# Fitting a minibinder to a MarR family regulator

The binder covers a mostly helical surface of a bacterial MarR family transcriptional regulatory protein. Hydrophobic, polar and charged side chains share this patch, and an adjoining loop adds acidic residues and a tryptophan. Every structure here is computed, and every verdict on binding comes from those modelled interfaces, with nothing measured.

Target sequence: MAAHRTLEPERWEFWHLWMQAQRLLTRELDRDLQQRYGITKAEFSVLVTLHQAPGGHLRVGELAESLDWEKSRVAHQLTRMENRELVVRTDHESNGRRAAIGLTDRGRTAVQDALLGHADNIRRHFFDRLSPDQAAAIHEWSRATVERLTTGPDVR

Starting binder, 66 residues: SPEDAMVDEQFDYTNLFIKIIKVFIGQVGPDSEEDQRLRRLLPLAEAEFYRLRAEVRARKRAAAAQ

Predicted complex (target, then binder):
Amino acid sequence: MAAHRTLEPERWEFWHLWMQAQRLLTRELDRDLQQRYGITKAEFSVLVTLHQAPGGHLRVGELAESLDWEKSRVAHQLTRMENRELVVRTDHESNGRRAAIGLTDRGRTAVQDALLGHADNIRRHFFDRLSPDQAAAIHEWSRATVERLTTGPDVR
Amino acid sequence: SPEDAMVDEQFDYTNLFIKIIKVFIGQVGPDSEEDQRLRRLLPLAEAEFYRLRAEVRARKRAAAAQ
Repeated sequence: MAAHRTLEPERWEFWHLWMQAQRLLTRELDRDLQQRYGITKAEFSVLVTLHQAPGGHLRVGELAESLDWEKSRVAHQLTRMENRELVVRTDHESNGRRAAIGLTDRGRTAVQDALLGHADNIRRHFFDRLSPDQAAAIHEWSRATVERLTTGPDVR
Repeated sequence: SPEDAMVDEQFDYTNLFIKIIKVFIGQVGPDSEEDQRLRRLLPLAEAEFYRLRAEVRARKRAAAAQ
């Protein structure tokens, strides 16, 4: 018992608050997508993937690979999004196995609005809550921590 | 498990973040300081993405072998 040194109670409290703040902030950003733009995180991921794709279309297999989702999950999600007129299947091939998925005009508007709204939500919930000194300290600490934990001793 | 869910959430976020950055590259003013910063950020985010993807896929492979 006495041979082990644990964190001081105030450091245990700080650690808890740090972990809790990260979870709560992430959930607030996801909640804002749903409340302000009417889309779930899963829908946003699909919409952004299609919006970013060169040519604006992807086959189901390509979409599954990009999201790293099982094809059954992608198919289920696409059916729901088709029903909401956010995406459209294009069956240019004579079989549905080669169907390409693209955004409708509604889907394109939804993702464009949500992209700007997401940035605004990050600004409102994170950056606007920081003084310049707090922002600088968090940025510097984050950069240093990422560098230490991802670059270790480089032996090339 | 809670650890697996955390890694999956980190992967999903990083994957989405890269796509968002790619949407904005070129749109914030070509050759602007903002555009250059986005272009420098992208390879760093991609390095993290590939590490996380490898971790997620290794876990899925191990689960399928059981």

The binder lays its first helix on the target, while its second helix reaches the area around target D68. Each mutant is compared with the parent, meaning the best design so far.

## The helix facing target T49, Q52 and S66

Binder K19 hydrogen-bonds to target T49 and S66 and rests against Q52, while binder I18 has no lasting contact. What do I18V and K19N together do to affinity? They lower it, the prediction says. V18 also stays clear of the target, and N19 bonds to target Q52 instead of T49 and S66. Asparagine is probably too short to replace lysine here.

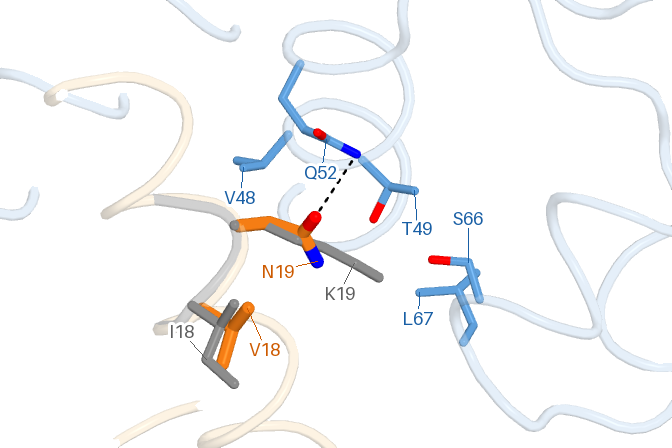
K19N and I18V, with old side chains gray, new ones orange, and target residues including T49, Q52 and S66 blue. Here and below, any dashes link polar atoms that lie close in one sampled model; the text follows the consensus of the predictions, so the two can differ.

Now K19N is paired with E3D, at a site near the binder's N-terminus with no steady target partner. Can you order this mutant without worrying about losing binding? No, predicted binding drops sharply. The binder can no longer be placed reliably on the target, so there are no contacts to explain why this pairing costs more.

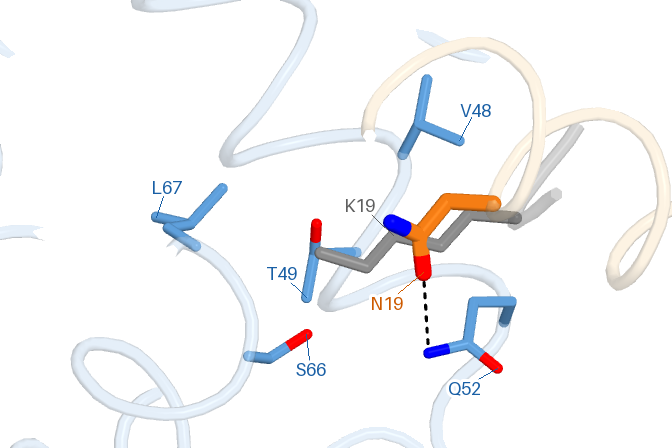
K19N beside target V48, T49, Q52, S66 and L67.

Binder L16 lies against target F44 and V48, and binder V23 against target H51 and Q52. Does a mutant with L16Y and V23F hold on more tightly? Seemingly not; its modelled grip loosens greatly, and no convincing complex emerges. The aromatic rings may crowd the interface, though either substitution could be responsible.

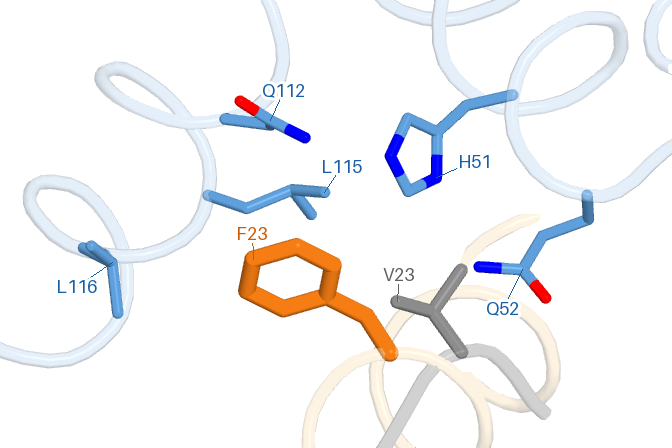
V23F near target H51, Q52 and L115.

K19L replaces the lysine that bonds to target T49 and S66, and I20M changes its neighbour, which nestles against target F44 and L115. Is the pair affinity-enhancing, affinity-reducing or neutral? It is predicted to be strongly affinity-reducing, with the binding geometry left uncertain. Leucine's side chain cannot hydrogen-bond, a plausible cost, but methionine's share is unknown.

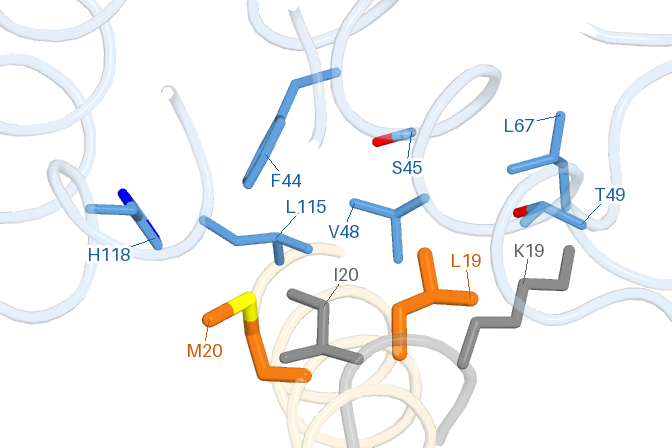
K19L and I20M among target residues including F44, V48, T49 and L115.

K19Q alters the same lysine, while K22R changes a binder residue leaning on target Q52. What happens to affinity? The computed affinity falls steeply, and the binder finds no dependable position. Glutamine is polar but shorter than lysine and uncharged, so polarity alone may be insufficient, although R22 could contribute too.

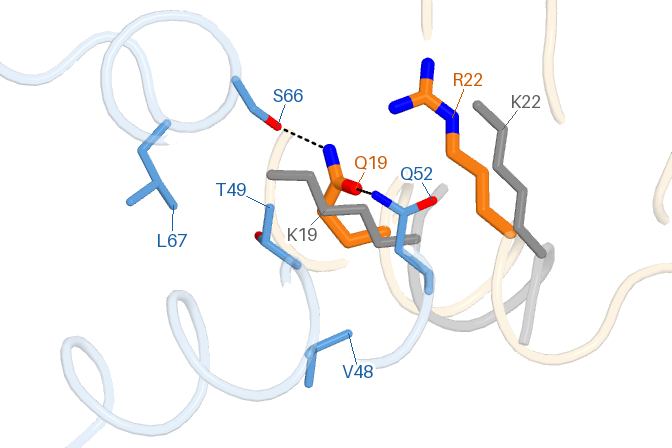
K19Q and K22R near target T49, Q52 and S66.

Binder N15 hydrogen-bonds to the backbone of target S66, and binder V23 touches target H51 and Q52. Could you order N15W with V23N and expect to keep binding? No, a large loss is predicted, with no trustworthy arrangement to inspect. Tryptophan may be too bulky beside the target backbone, and asparagine may pack less well than valine.

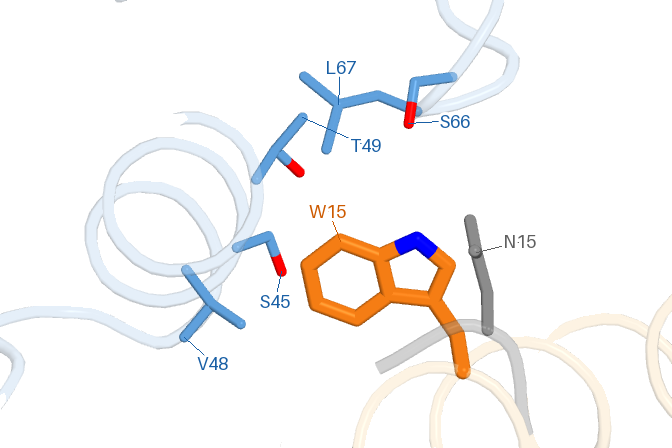
N15W near target S45, T49, S66 and L67.

## Around target K41, F44 and V48

Binder Y13 sits on the first helix without consistently touching the target. Does Y13D give a tighter hold? Seemingly yes, in the model. D13 forms a salt bridge with target K41, and the neighbouring binder D12 gains a hydrogen bond to target W69, although binder K22 leaves target Q52. Placing an acid within reach of the target's lysine likely explains the gain. This mutant becomes the parent.

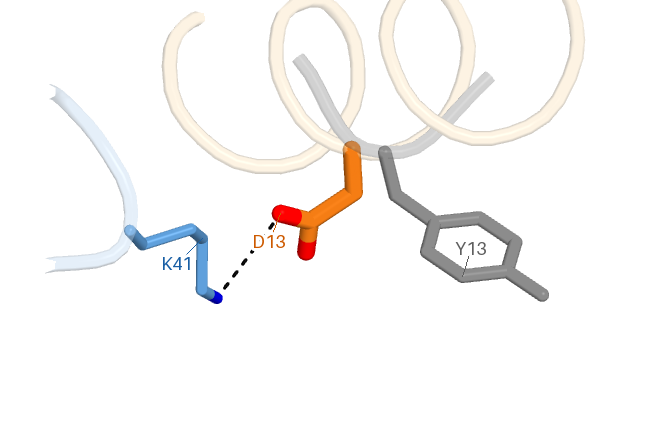
Y13D beside target K41.

Binder D12 now bonds to target W69, and binder L16 touches target K41, F44 and V48. How would you classify D12Y combined with L16T? The prediction makes it affinity-reducing. Y12 trades W69 for hydrogen bonds to target S45 and the K41 backbone, while T16 reaches only target F44. The new bonds apparently fail to repay what is lost.

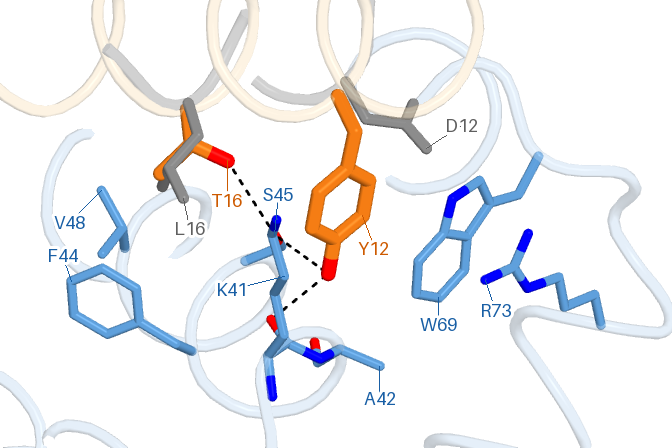
D12Y and L16T among target residues including K41, F44, S45 and W69.

In this parent, binder K19 bonds to target S66 and lies along T49 and Q52, while binder F24 meets target L115. What do K19N and F24L do to affinity? They cut predicted affinity severely. N19 touches target V48 and T49 and bonds to Q52 but misses S66. L24 makes no stable contact, and binder D12 loses target W69. Weakening several parts of the interface at once may explain the size of the drop.

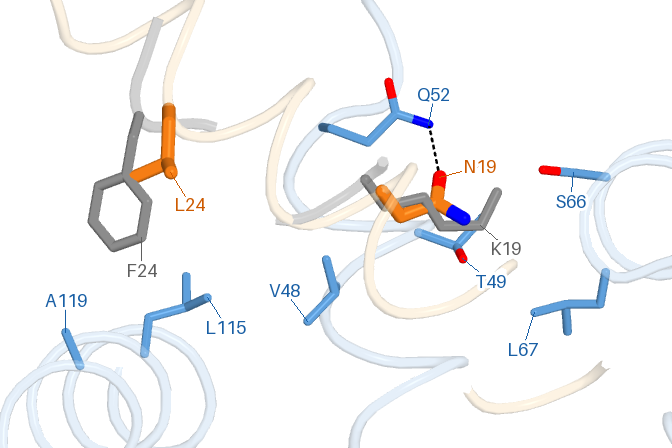
K19N and F24L near target T49, Q52, S66 and L115.

Binder F11 rests on target D68, and binder L16 on target K41, F44 and V48. Is it safe to order F11M with L16M? Yes, binding is expected to hold about steady, and the parent stays. M11 still meets target D68, and M16 keeps target K41 and F44, though not V48. Flexible methionine seems an adequate stand-in at both sites.

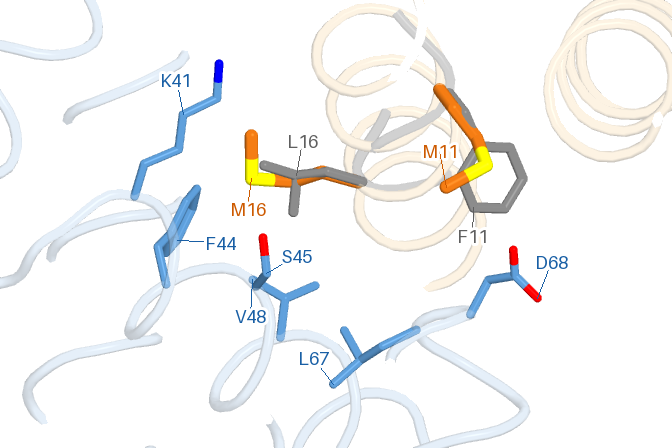
L16M and F11M near target K41, F44, V48 and D68.

Take the same F11 and L16, facing target D68 and the F44 patch. Do F11V and L16H tighten the grip? Apparently not; the computed grip loosens. V11 only grazes target D68, while H16 sits against target F44 and hydrogen-bonds to S45, giving up K41 and V48. The lost packing may outweigh both that bond and a new one from binder N15 to the target L67 backbone.

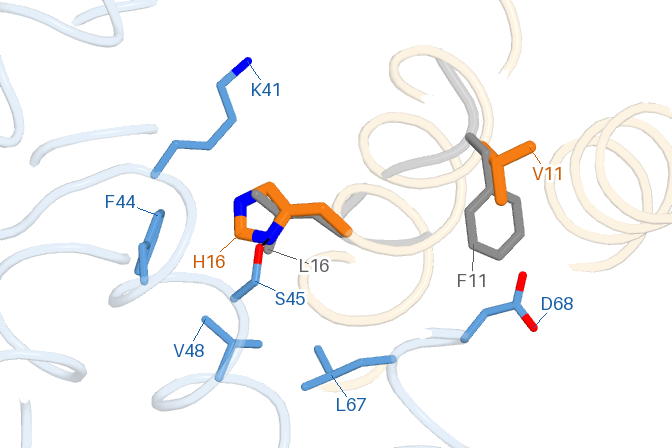
L16H and F11V near target F44, S45 and D68.

K19T, made alone, replaces the lysine spanning target T49, Q52 and S66. Does it count as enhancing, reducing or neutral? It reduces predicted affinity. T19 touches target V48 and Q52 but has no bond to S66, and added contacts from binder N15, L16 and K22 do not compensate. This mutant isolates position 19, supporting the idea that lysine's long reach and charged tip matter.

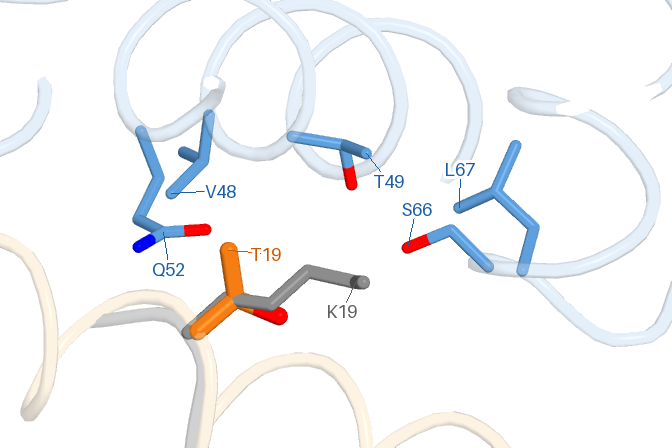
K19T beside target V48, T49, Q52, S66 and L67.

## The binder's margins and connecting loop

Neither binder D8, on the first helix, nor binder G29, in the loop, has a steady target partner. What effect do D8A and G29E have on affinity? They raise it in the prediction, and both pass into the new parent. A8 and E29 also lack steady partners, so contacts do not explain the gain. Alanine may stabilize the helix, but neither substitution is tested alone.

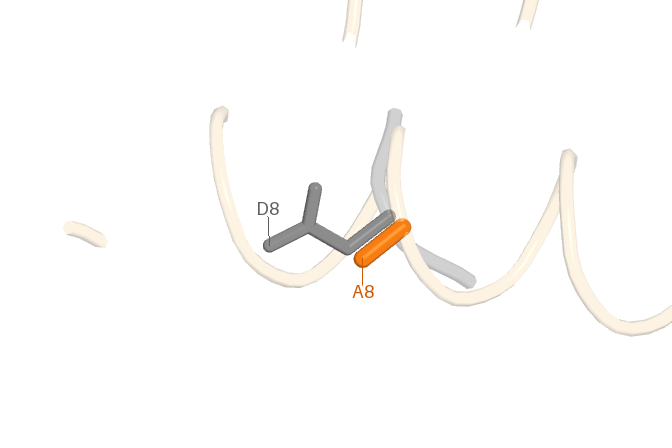
D8A, with no target residue close enough to be drawn.

Binder K19 here bonds to target T49 and S66, whereas D31 in the binder's loop makes no regular contact. Can you order K19N with D31G without risking binding? No, modelled binding drops. N19 merely brushes target V48, T49 and Q52, and G31 adds no contact. The lost hydrogen bonds are again the likely cause, despite new packing by binder K22 and V23.

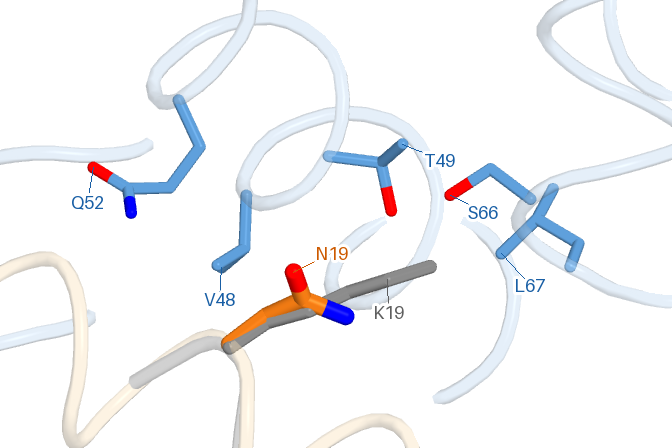
K19N with target V48, T49, Q52, S66 and L67 around it.

## Across target D68, F44 and Q52

Binder F11 lies against target D68, and binder L16 covers target F44 and V48. Does the mutant with F11K and L16R hold on more tightly? Seemingly yes; its predicted grip strengthens, and it becomes the parent.

K11 forms a salt bridge with target D68 and hydrogen-bonds to its backbone. R16 lies along target K41, F44 and S45, bonding to S45 and the K41 backbone despite that lysine's nearby positive charge. Binder D12 also gains packing with target W69 and a salt bridge to R73, and binder N15 reaches the target L67 backbone. Both new side chains probably suit their sites by packing with their stems and bonding with their tips, but the credit cannot be divided.

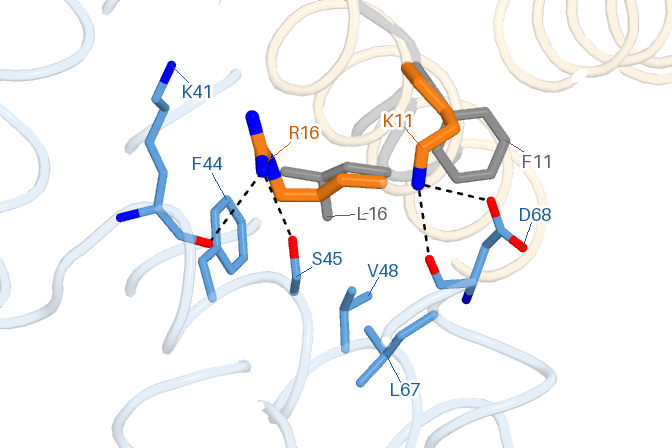
L16R and F11K near target K41, F44, S45 and D68.

R16Y replaces the arginine bonded to target K41 and S45, and K22H replaces a lysine touching target Q52. Which class fits this pair: enhancing, reducing or neutral? It is computed to be affinity-reducing. Y16 still lies against target K41 and F44 but lacks arginine's hydrogen bonds, and H22 hardly reaches target Q52. Binder D12, K19 and F24 also lose contacts, suggesting that the whole helix sits less well.

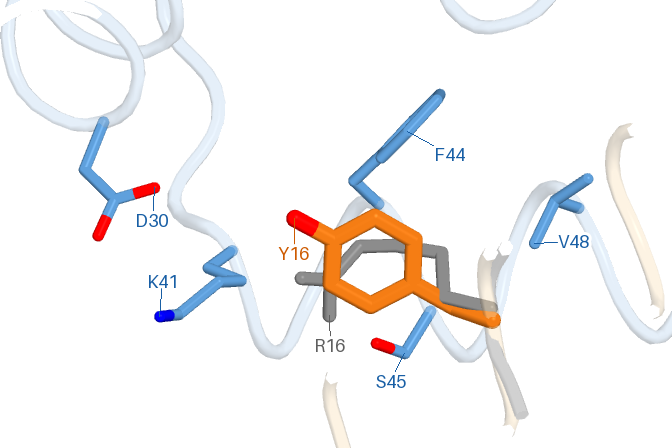
R16Y beside target D30, K41, F44, S45 and V48.

Binder K22 touches target Q52, while V56 on the binder's second helix has no persistent contact. What do K22R and V56I do to affinity? Nothing meaningful; predicted affinity holds steady, and the parent is kept. R22 skims target Q52, I56 stays out of contact, and binder R57 loses its salt bridge to target D68. Those contacts seem to tolerate some change.

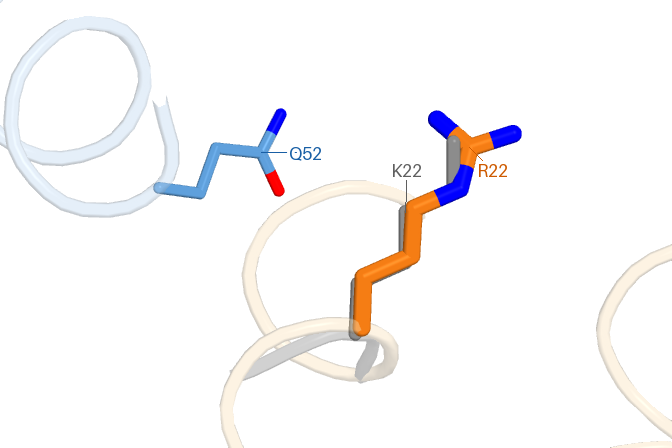
K22R beside target Q52.

## The whole interface

The best design of the series carries D8A, F11K, Y13D, L16R and G29E. It is predicted to bind far better than the start, and its interface is modelled with confidence.

Final binder: SPEDAMVAEQKDDTNRFIKIIKVFIGQVEPDSEEDQRLRRLLPLAEAEFYRLRAEVRARKRAAAAQ

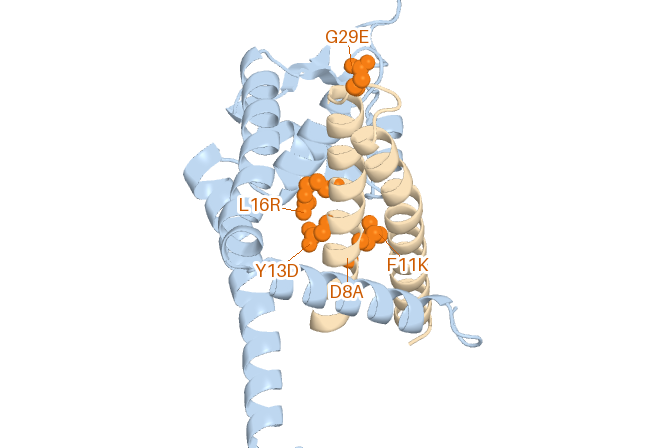
The final complex, with the target pale blue, the binder pale orange, and side chains that differ from the start as orange spheres.

What does this target want from a binder? The predictions favor a helix that answers its charges, with aspartate at binder position 13 for target K41, aspartate at 12 for target W69 and R73, and lysine at 11 for target D68. They favor that lysine together with arginine at 16, which can cover target F44 while bonding to S45 and the K41 backbone. Leucine and methionine appear workable at 16, whereas mutants with threonine, histidine or tyrosine there fare worse, always alongside another substitution.

Most consistently, the predictions favor keeping lysine at binder position 19, within reach of target T49 and S66, since every mutant that replaces it ranks lower. On the less certain evidence of paired substitutions, they also favor keeping binder N15 against the target backbone and the hydrophobic binder residues I20, V23 and F24 over target F44, H51, Q52 and L115, and avoiding large aromatic side chains at binder positions 15 and 23.